Mutating an antibody Fv against a bacterial DUF2383 domain-containing protein

Target, a bacterial DUF2383 domain-containing protein: MEPLTKDLLAAAERQWEAHGSDSYNLTLQVEAARMEKVVYDMVVRSGKIAAMKRNGQDIPPEHAEDYSISGLFHLLRQELRLMEKGADGTPDALAEVFARFDPQTGRLDRYRRTTIKNRFLRLQVLKYEVGATASND

Starting Fv, with heavy chain (HC) and light chain (LC) each numbered sequentially: VH: QVQLKESGPGLVAPSQSLSITCTVSGFSLTYYSVNWVRQPPGKGLEWLGMIGRNGYTDYNSALKSRLSISKDNSKSQVFLKMNSLHTDDTARYYCARLLDLEKQYWGQGTTLTVSS VL: DIQMTQSPASLSASVGETVTITCRASGNINKKLAWYQQKQGKSPQLLVYYADSLADGVPSRFSGSGSGTQYSLKINSLQPEDFGSYYCQHLYDTPFTFGGGTKLEIK

Structure prediction before any mutation:
């Protein structure tokens, strides 16, 4: 993994816009402070989450964060913004953040925020499958 | 290659001030924090303080009134300043990248002797 | 501030013996604990991170364990190169305090 920067994120997002898919299935593992580890399964069609499971249980997509690939880019932009604005004496001021993006599509593969007071965040794509119209341009 | 290297005056008189420079290479201070640690001769390791990516600093509570950590991101340098030196401040001083536990990097250290 | 109590302060053992060094934290550090080996005149070298994960290149005779406030470093089948000082450090919250150290000497 490399340090996440604005340039790395922008380059990955350009790659996704050029080589990504609007329709795919995604399995994402989320680990965070004060939460049990959660695995989300998502069906994304036409850029929108059409169905979602949380630890194998169906949930309405609006009951969770937008963990689509586009949603993950937005989340990572917010992470960088918060660290630039972190106030003295907050965990954000000491945070170090890392990501790996898929070199073929630009999608997030994994993200890790390390900081103090057990305020970590880890995101890991466990599975990514292009949808029923499997042609990628 | 990630490297950290300390440089300092070697010998300083009591009551004077110390300034030690940590020069880093292979990574950017805009994305990583740097820690200072010291070790008196024949004694254990003591954490002194750190500076975060945005310039936030935190210090060892017992030494806070005498310590100042700053950096210059463009020069890849971190500075440790300590005022009102005592002979007890005689130690080897290290800078280190510690927060990412899996990948830690330590400088070789530089020795400070506080003596008349 | 979280304090680290390391024991024993010194330890004599023979080559081939198994030794255990312990650290107790004054508060829960959530396995944010590192173990270091330090040879005389050298910088500390990371042995174990996250309480129980071996750093790259560290021999498998070293192992870490623990959670909450209680942590241990075990060295199986002690080798001549294992002499030196050992330190624990928590990286849970600042200040990132060290244990007092353990000097490991050959009999």
């Amino acid at each position: 993994m490399e340090p996440l920067t604005k340039d790395l994120l922008a380059a990955a997002e350009r790659q996704w816009e050029a080589h990504g898919s609007d329709s795919y299935n995604l399995t994402l593992q989320v680990e965070a402070a004060r939460m049990e580890k959660v695995v989300y399964d998502m069906v994304v069609r036409s850029g929108k989450i059409a169905a979602m499971k949380r630890n194998g249980q169906d949930i309405p997509p609006e009951h969770a964060e937008d963990y689509s690939i586009s949603g993950l880019f937005h989340l990572l932009r917010q992470e960088l913004r918060l660290m630039e604005k972190g106030a003295d004496g907050t965990p954000d001021a000491l945070a170090e953040v890392f990501a790996r993006f898929d070199p073929q599509t630009g999608r997030l593969d994994r993200y890790r925020r390390t900081t103090i007071k057990n305020r970590f965040l880890r995101l890991q794509v466990l599975k990514y499958e292009v949808g029923a119209t499997a042609s990628n341009d | 290659q990630v490297q950290l290297k300390e440089s300092g005056p070697g010998l300083v008189a009591p009551s004077q001030s110390l300034s030690i420079t940590c020069t880093v290479s292979g990574f950017s201070l805009t994305y990583y924090s740097v820690n200072w640690v010291r070790q008196p001769p024949g004694k254990g390791l003591e954490w002194l303080g750190m500076i975060g990516r945005n310039g936030y600093t935190d210090y060892n509570s017992a030494l806070k009134s005498r310590l100042s950590i700053s950096k210059d991101n463009s020069k890849s340098q971190v500075f440790l300043k300590m005022n009102s030196l005592h002979t007890d401040d005689t130690a080897r001083y290290y800078c280190a990248r510690l927060l990412d536990l899996e990948k830690q990097y330590w400088g070789q250290g530089t020795t400070l002797t506080v003596s008349s | 501030d979280i304090q680290m109590t390391q024991s024993p302060a010194s330890l004599s053992a023979s080559v081939g013996e198994t030794v255990t060094i312990t650290c107790r934290a004054s508060g829960n550090i959530n396995k944010k604990l590192a173990w270091y080996q330090q040879k005389q005149g050298k910088s500390p070298q990371l042995l174990v991170y996250y309480a129980d994960s071996l750093a790259d290149g560290v021999p498998s005779r070293f192992s870490g364990s623990g959670s909450g406030t209680q942590y241990s470093l075990k060295i199986n089948s002690l080798q001549p190169e294992d002499f030196g000082s050992y330190y624990c450090q928590h990286l849970y919250d600042t200040p990132f305090t060290f244990g007092g150290g353990t000097k490991l000497e050959i009999k």

All structures and mutation effects described here were predicted by computer, and none was measured.

1. The starting Fv, the first parent, received HC R53E and HC D100G. Arg53 had grazed target Met83, Ala95 and Val97, while Asp100 lay against target Phe98 and formed a salt bridge with target Arg112. The takeaway for this pair was that predicted binding deteriorated sharply. No reliable pose emerged. Glycine cannot form the salt bridge, but the charge reversal at 53 may also have hurt.

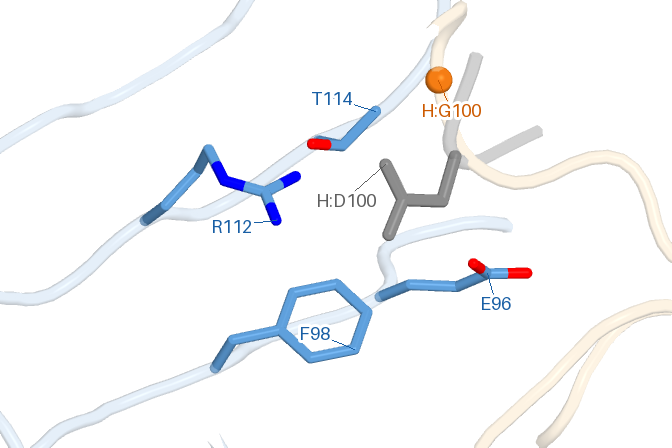
HC D100G on the parent's pose near target Glu96, Phe98, Arg112 and Thr114, with the old side chain gray, the new one orange and target residues blue. In every panel, a dashed line is a polar contact in that particular model; a bond that most other predictions lack is treated as absent in the text.

2. HC R53M alone replaced the arginine that brushed target Met83, Ala95 and Val97. The R53M form was predicted to grip the target less tightly. Its placement was uncertain. Methionine is long and flexible like arginine, so the missing charge or hydrogen-bond donors probably mattered.

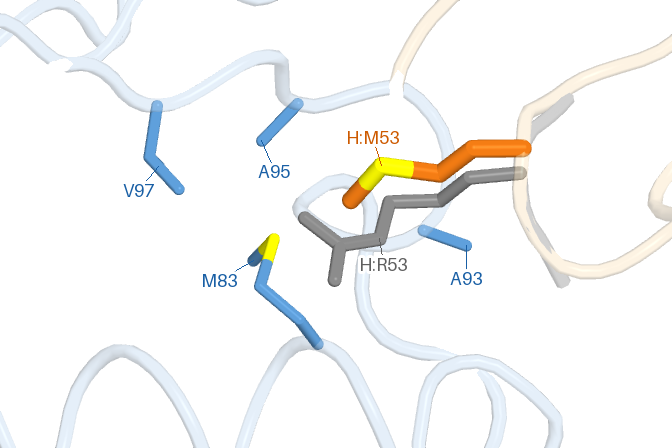
HC R53M beside target Met83, Ala93, Ala95 and Val97.

3. HC G52L was paired with LC N30Y. Gly52 had skimmed target Ala93 and Leu94, and Asn30 rested on target Asn118. Introducing both brought a steep decline in predicted binding. The model could not settle on a pose. Leucine may have crowded a spot suited to glycine, though neither mutation was tested alone.

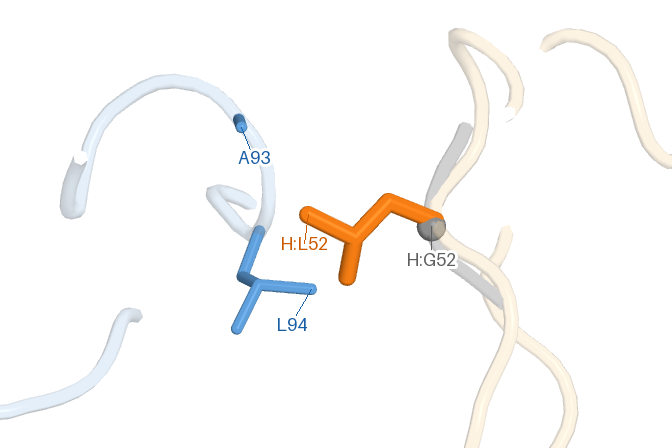
HC G52L on the parent's pose, near target Ala93 and Leu94.

4. LC K32Y and LC F96W changed a lysine lightly touching target Thr115 and Asn118 and a phenylalanine set against target Ile116. In this variant, the modelled association was far weaker than in the parent. No dependable pose was found, leaving excess bulk at either site as only a guess.

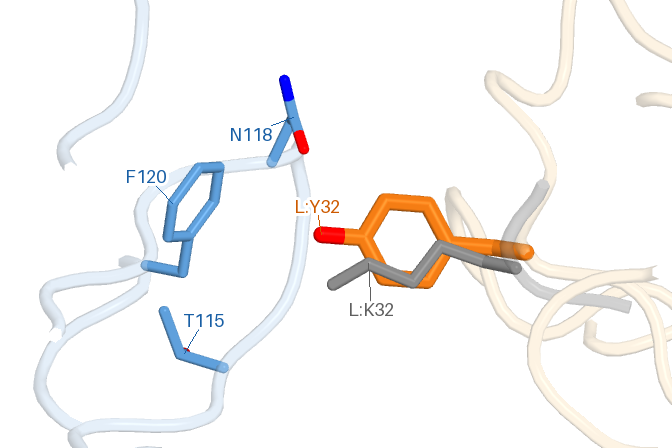
LC K32Y on the parent's pose, near target Thr115, Asn118 and Phe120.

5. HC Y32L accompanied HC D100F. Tyr32 had contacted target Pro3 and Phe98, and Asp100 met target Phe98 and Arg112. The variant's predicted affinity decreased greatly. It had no trustworthy pose. Losing an aromatic ring and a salt bridge together plausibly undermined the patch around target Phe98.

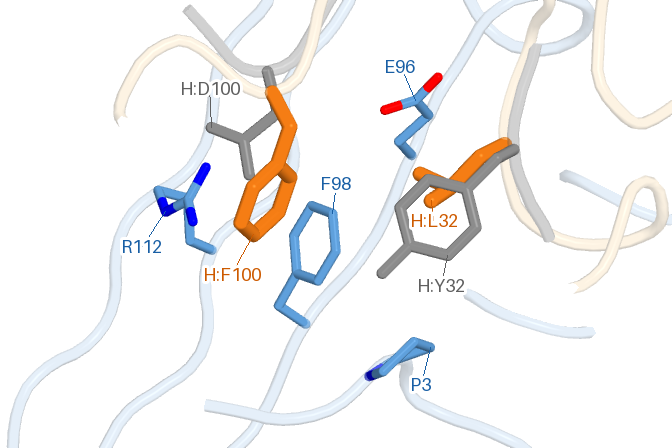
HC D100F and Y32L on the parent's pose, with target Pro3, Glu96, Phe98 and Arg112.

6. LC Y50E replaced a tyrosine that made only glancing contact with target Arg122. The computed binding outlook was positive, and this variant became the parent. Glu50 formed a salt bridge with Arg122, the likely source of the gain. Elsewhere, HC Arg53 settled against target Met83 and gained hydrogen bonds to the backbone of target Asp92 and Ala95, while HC Tyr56 left target Ala93.

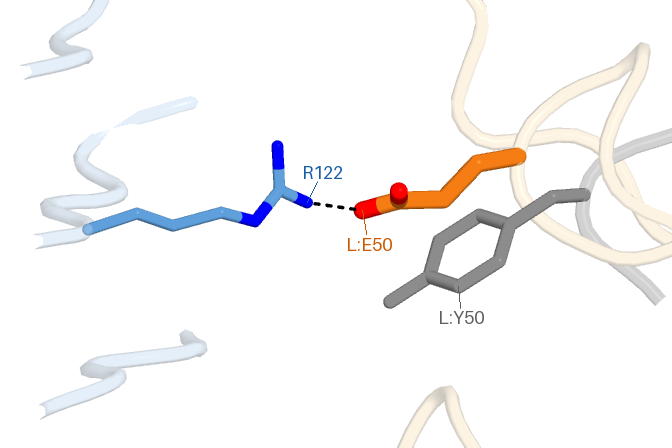
LC Y50E and target Arg122.

7. HC S33R came with HC L101Y. Ser33 had hydrogen-bonded to target Glu96, and Leu101 just reached target Thr114. The takeaway was that predicted binding deteriorated. Arg33 formed a salt bridge with Glu96 and bonded to the backbone of target Leu94, while Tyr101 leaned on target Phe98 and Arg112. However, HC Asp100 lost its Arg112 bridge, and HC Arg53 and Leu99 each lost a contact. The larger side chains apparently displaced more than they added.

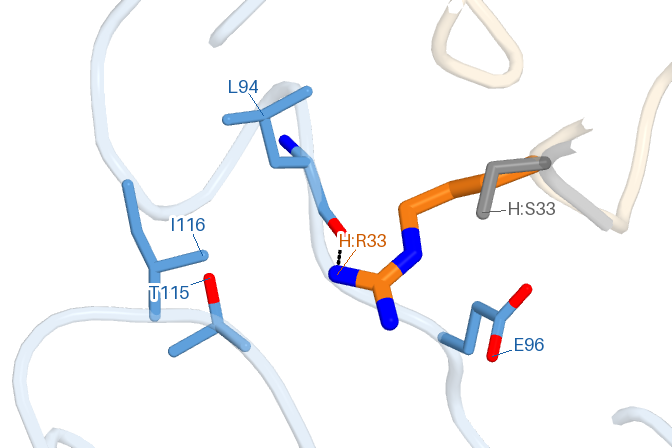
HC S33R with target Leu94, Glu96, Thr115 and Ile116.

8. HC R53F was combined with HC L99V. Arg53 now hydrogen-bonded to the backbone of target Met83, Asp92, Ala93 and Ala95, and Leu99 sat against target Glu96. This form was predicted to grip far less tightly. No credible pose resulted. A phenyl ring cannot replace arginine's hydrogen bonds, although the shorter valine may have contributed.

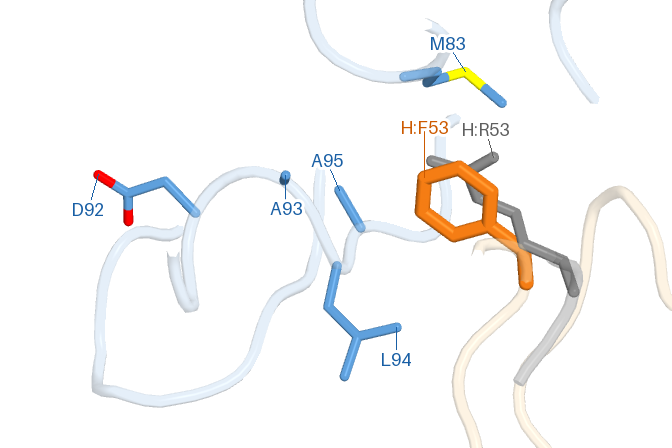
HC R53F with target Met83, Asp92, Ala93, Leu94 and Ala95.

9. LC N30Y and LC K32Q altered two residues touching target Asn118, with Lys32 also near the like charge of target Arg122. Introducing them improved predicted binding, and both entered the parent. Tyr30 kept the Asn118 contact and hydrogen-bonded to target Arg34, while Gln32 bonded to the backbone of target Thr115 and Asn118. Relieved repulsion and added bonds probably both helped. Tyr30's presence here also cast suspicion on HC G52L in trial 3.

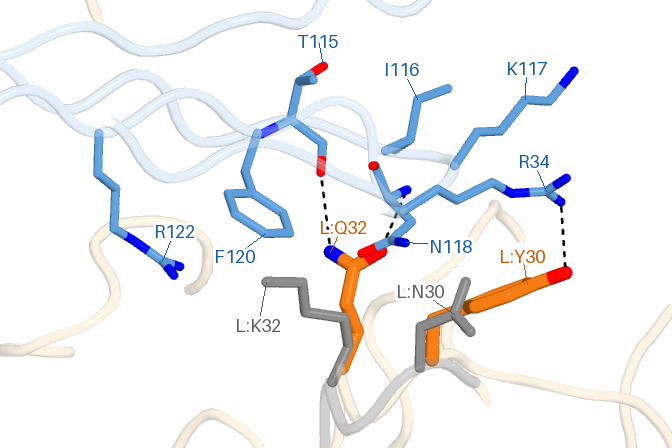
LC K32Q and N30Y with target Arg34, Thr115, Asn118 and Arg122.

10. HC Y31L and LC F96H replaced rings lying against target Pro3 and Thr5, and target Ile116, respectively. The modelled association was weaker than in the parent. Leu31 reached only Pro3, His96 held no steady contact, and the pose shifted, costing HC Arg53 three backbone bonds while it gained one. Both sites seemed to benefit from broad, nonpolar ring faces, though their effects were not separated.

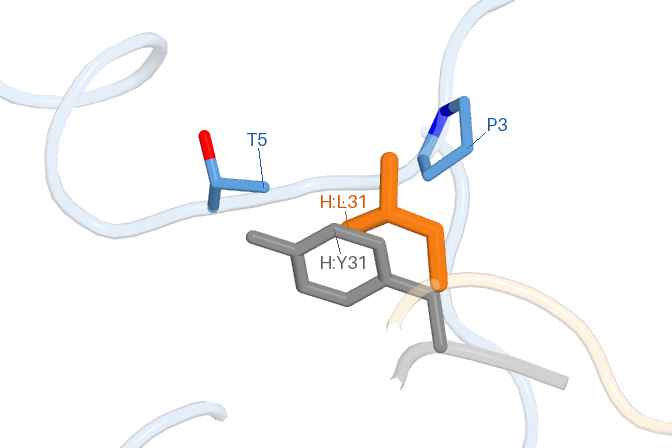
HC Y31L beside target Pro3 and Thr5.

11. HC D100V was paired with LC Y30G. Asp100 had engaged target Phe98 and Arg112, and Tyr30 target Arg34 and Asn118. The variant's predicted affinity decreased. Val100 merely grazed target Glu96, and Gly30 hardly reached Asn118. Stripping contacts from both chains without replacing them probably explained the drop.

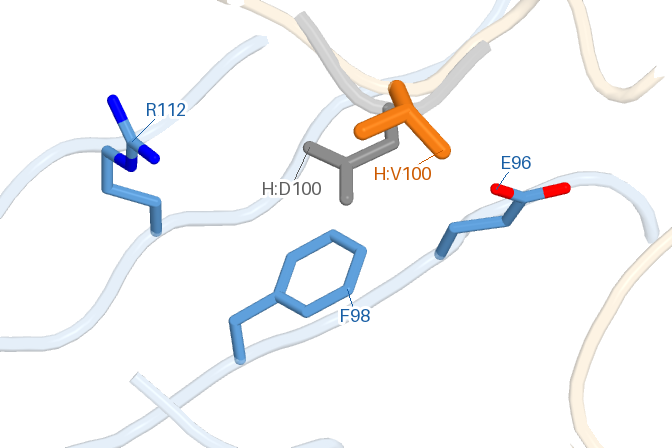
HC D100V with target Glu96, Phe98 and Arg112.

12. HC L101G and LC Q32F removed a leucine resting on target Thr114 and the glutamine bonded to the backbone of target Thr115 and Asn118. The computed outlook was strongly negative. Gly101 had no lasting contact, Phe32 met target Phe120, and the pose shifted, with HC Arg53 losing two backbone bonds. Ring packing may have been a poor substitute for glutamine's hydrogen bonds, and glycine may have loosened the HC loop.

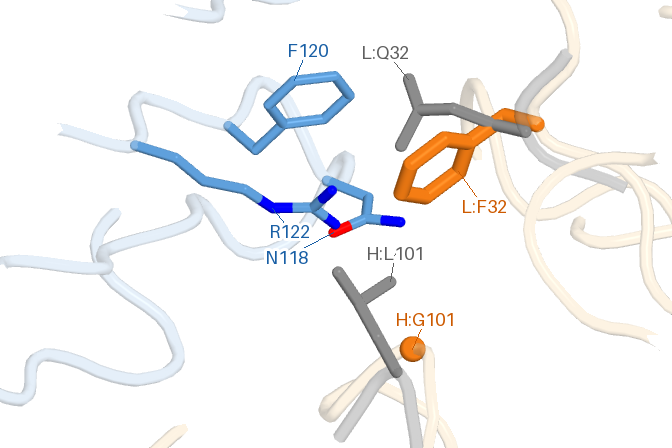
LC Q32F and HC L101G with target Asn118, Phe120 and Arg122, the parent overlaid on the variant's pose.

13. HC R53A and HC D100Y replaced the arginine bonded to the target backbone and the aspartate paired with target Arg112. The takeaway was that predicted binding deteriorated severely. Ala53 made no stable contact, while Tyr100 touched target Phe98 and formed a backbone-mediated bond with target Glu96. The pose moved, and HC Tyr56 left target Asp88 and Gly89. A new salt bridge between HC Asp58 and target Lys117 apparently could not offset the lost anchors.

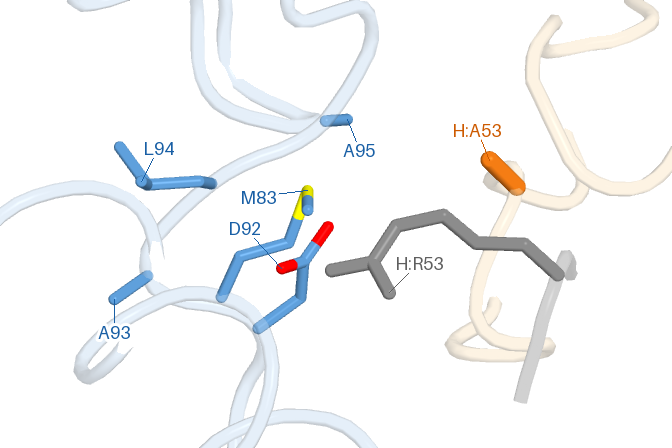
HC R53A with target Met83, Asp92, Ala93, Leu94 and Ala95.

14. HC D100K alone reversed the charge of the residue contacting target Phe98 and Arg112. The D100K form was predicted to grip far less tightly. The Fv adopted a different pose, with Lys100 brushing target Gln78 and Leu82. Repulsion from Arg112 probably disfavored the original arrangement, and this single mutation showed how much position 100 mattered in the model.

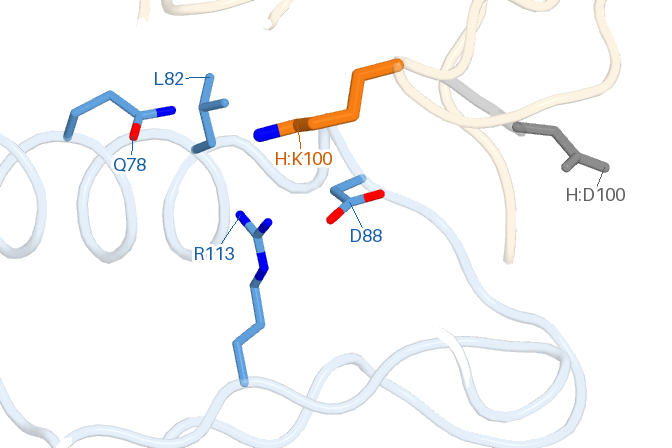
HC D100K with target Gln78, Leu82, Asp88 and Arg113, the parent overlaid on the variant's pose.

15. HC D58S and HC L101S changed an aspartate with no steady target contact and the leucine on target Thr114. Introducing both improved predicted binding, and they were carried forward. Neither serine held a contact, but HC Leu99 gained a backbone hydrogen bond to Thr114 and packing against target Thr115. Ser101 may have let the loop settle closer without glycine's floppiness, but direct contacts did not explain the gain, and Ser58 could have contributed.

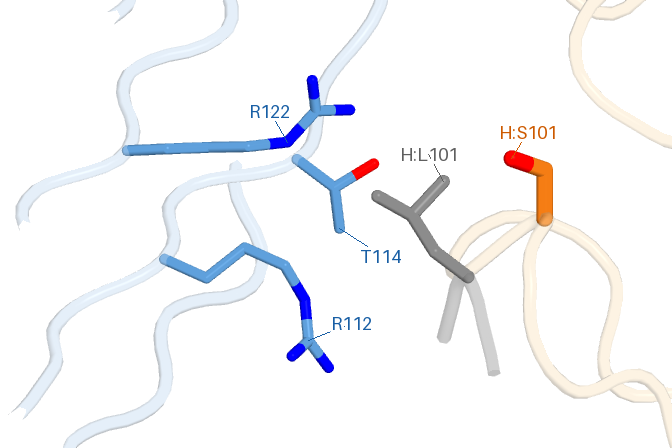
HC L101S near target Arg112, Thr114 and Arg122.

16. HC Y32T came with HC L99V. Tyr32 had covered target Pro3, Glu96 and Phe98, and Leu99 engaged target Glu96, Thr114 and Thr115. The modelled association was weaker than in the parent. Thr32 hydrogen-bonded to Glu96, and Val99 kept only its Glu96 contact. Target Arg112 exchanged HC Asp100 for LC Glu50 as its salt-bridge partner. The smaller side chains likely left too little packing.

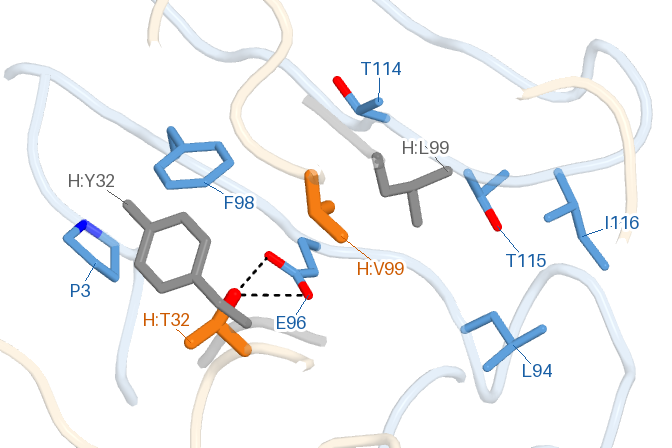
HC L99V and Y32T with target Pro3, Glu96, Phe98, Thr114 and Thr115.

17. HC L99V was paired with the reversion LC Y30N. Leu99 had spanned target Glu96, Thr114 and Thr115, while Tyr30 touched only target Asn118 in this parent. The variant's predicted affinity decreased. Asn30 kept that contact, but Val99 again lost both threonines, and HC Tyr31 left target Pro3. Valine's shorter reach was a plausible cause, though it was never tested alone.

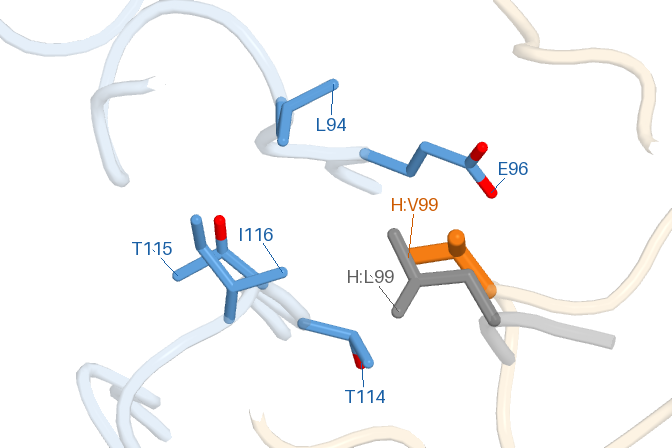
HC L99V with target Leu94, Glu96, Thr114, Thr115 and Ile116.

The best design came from trial 15 and carried HC D58S and L101S with LC N30Y, K32Q and Y50E. It had a confidently modelled interface and was predicted to bind far better than the starting Fv.

Final sequence: VH: QVQLKESGPGLVAPSQSLSITCTVSGFSLTYYSVNWVRQPPGKGLEWLGMIGRNGYTSYNSALKSRLSISKDNSKSQVFLKMNSLHTDDTARYYCARLLDSEKQYWGQGTTLTVSS VL: DIQMTQSPASLSASVGETVTITCRASGNIYKQLAWYQQKQGKSPQLLVYEADSLADGVPSRFSGSGSGTQYSLKINSLQPEDFGSYYCQHLYDTPFTFGGGTKLEIK

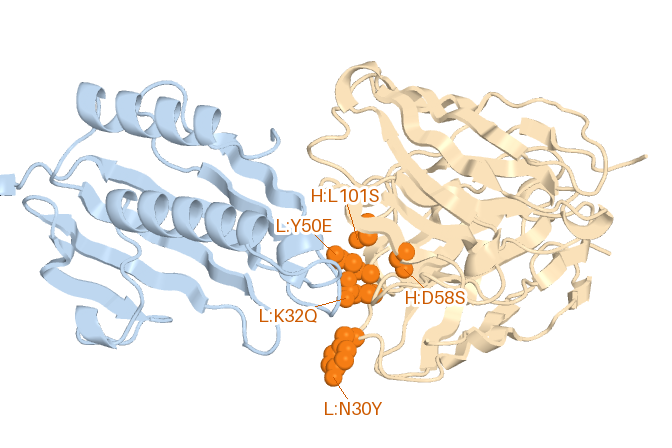
The final complex, with the target pale blue, the binder pale orange and side chains that differ from the start shown as orange spheres.

The predictions favored acidic side chains facing the target's arginines: HC Asp100 at Arg112 and LC Glu50 at Arg122. They also favored hydrogen-bond donors for exposed target backbone, with HC Arg53 at Met83 and Ala95 and neutral LC Gln32 at Thr115 and Asn118. Single mutations supported HC 53, HC 100 and LC 50, whereas the other preferences rested on paired changes or modelled contacts.

Around these anchors, the preferred design placed HC Tyr31 and Tyr32 over target Pro3, HC Tyr56 on target Leu94, LC Tyr30 on target Asn118, LC Tyr92 on target Lys117 and LC Phe96 on target Ile116. HC Ser33 bonded to target Glu96, and HC Leu99 reached target Thr114 and Thr115. The predictions argued against replacing HC Arg53 or Asp100, above all with a positive charge facing target Arg112. More tentatively, they disfavored shortening HC Leu99, adding bulk at HC 33, 52 or 101, and putting an aromatic ring at LC 32.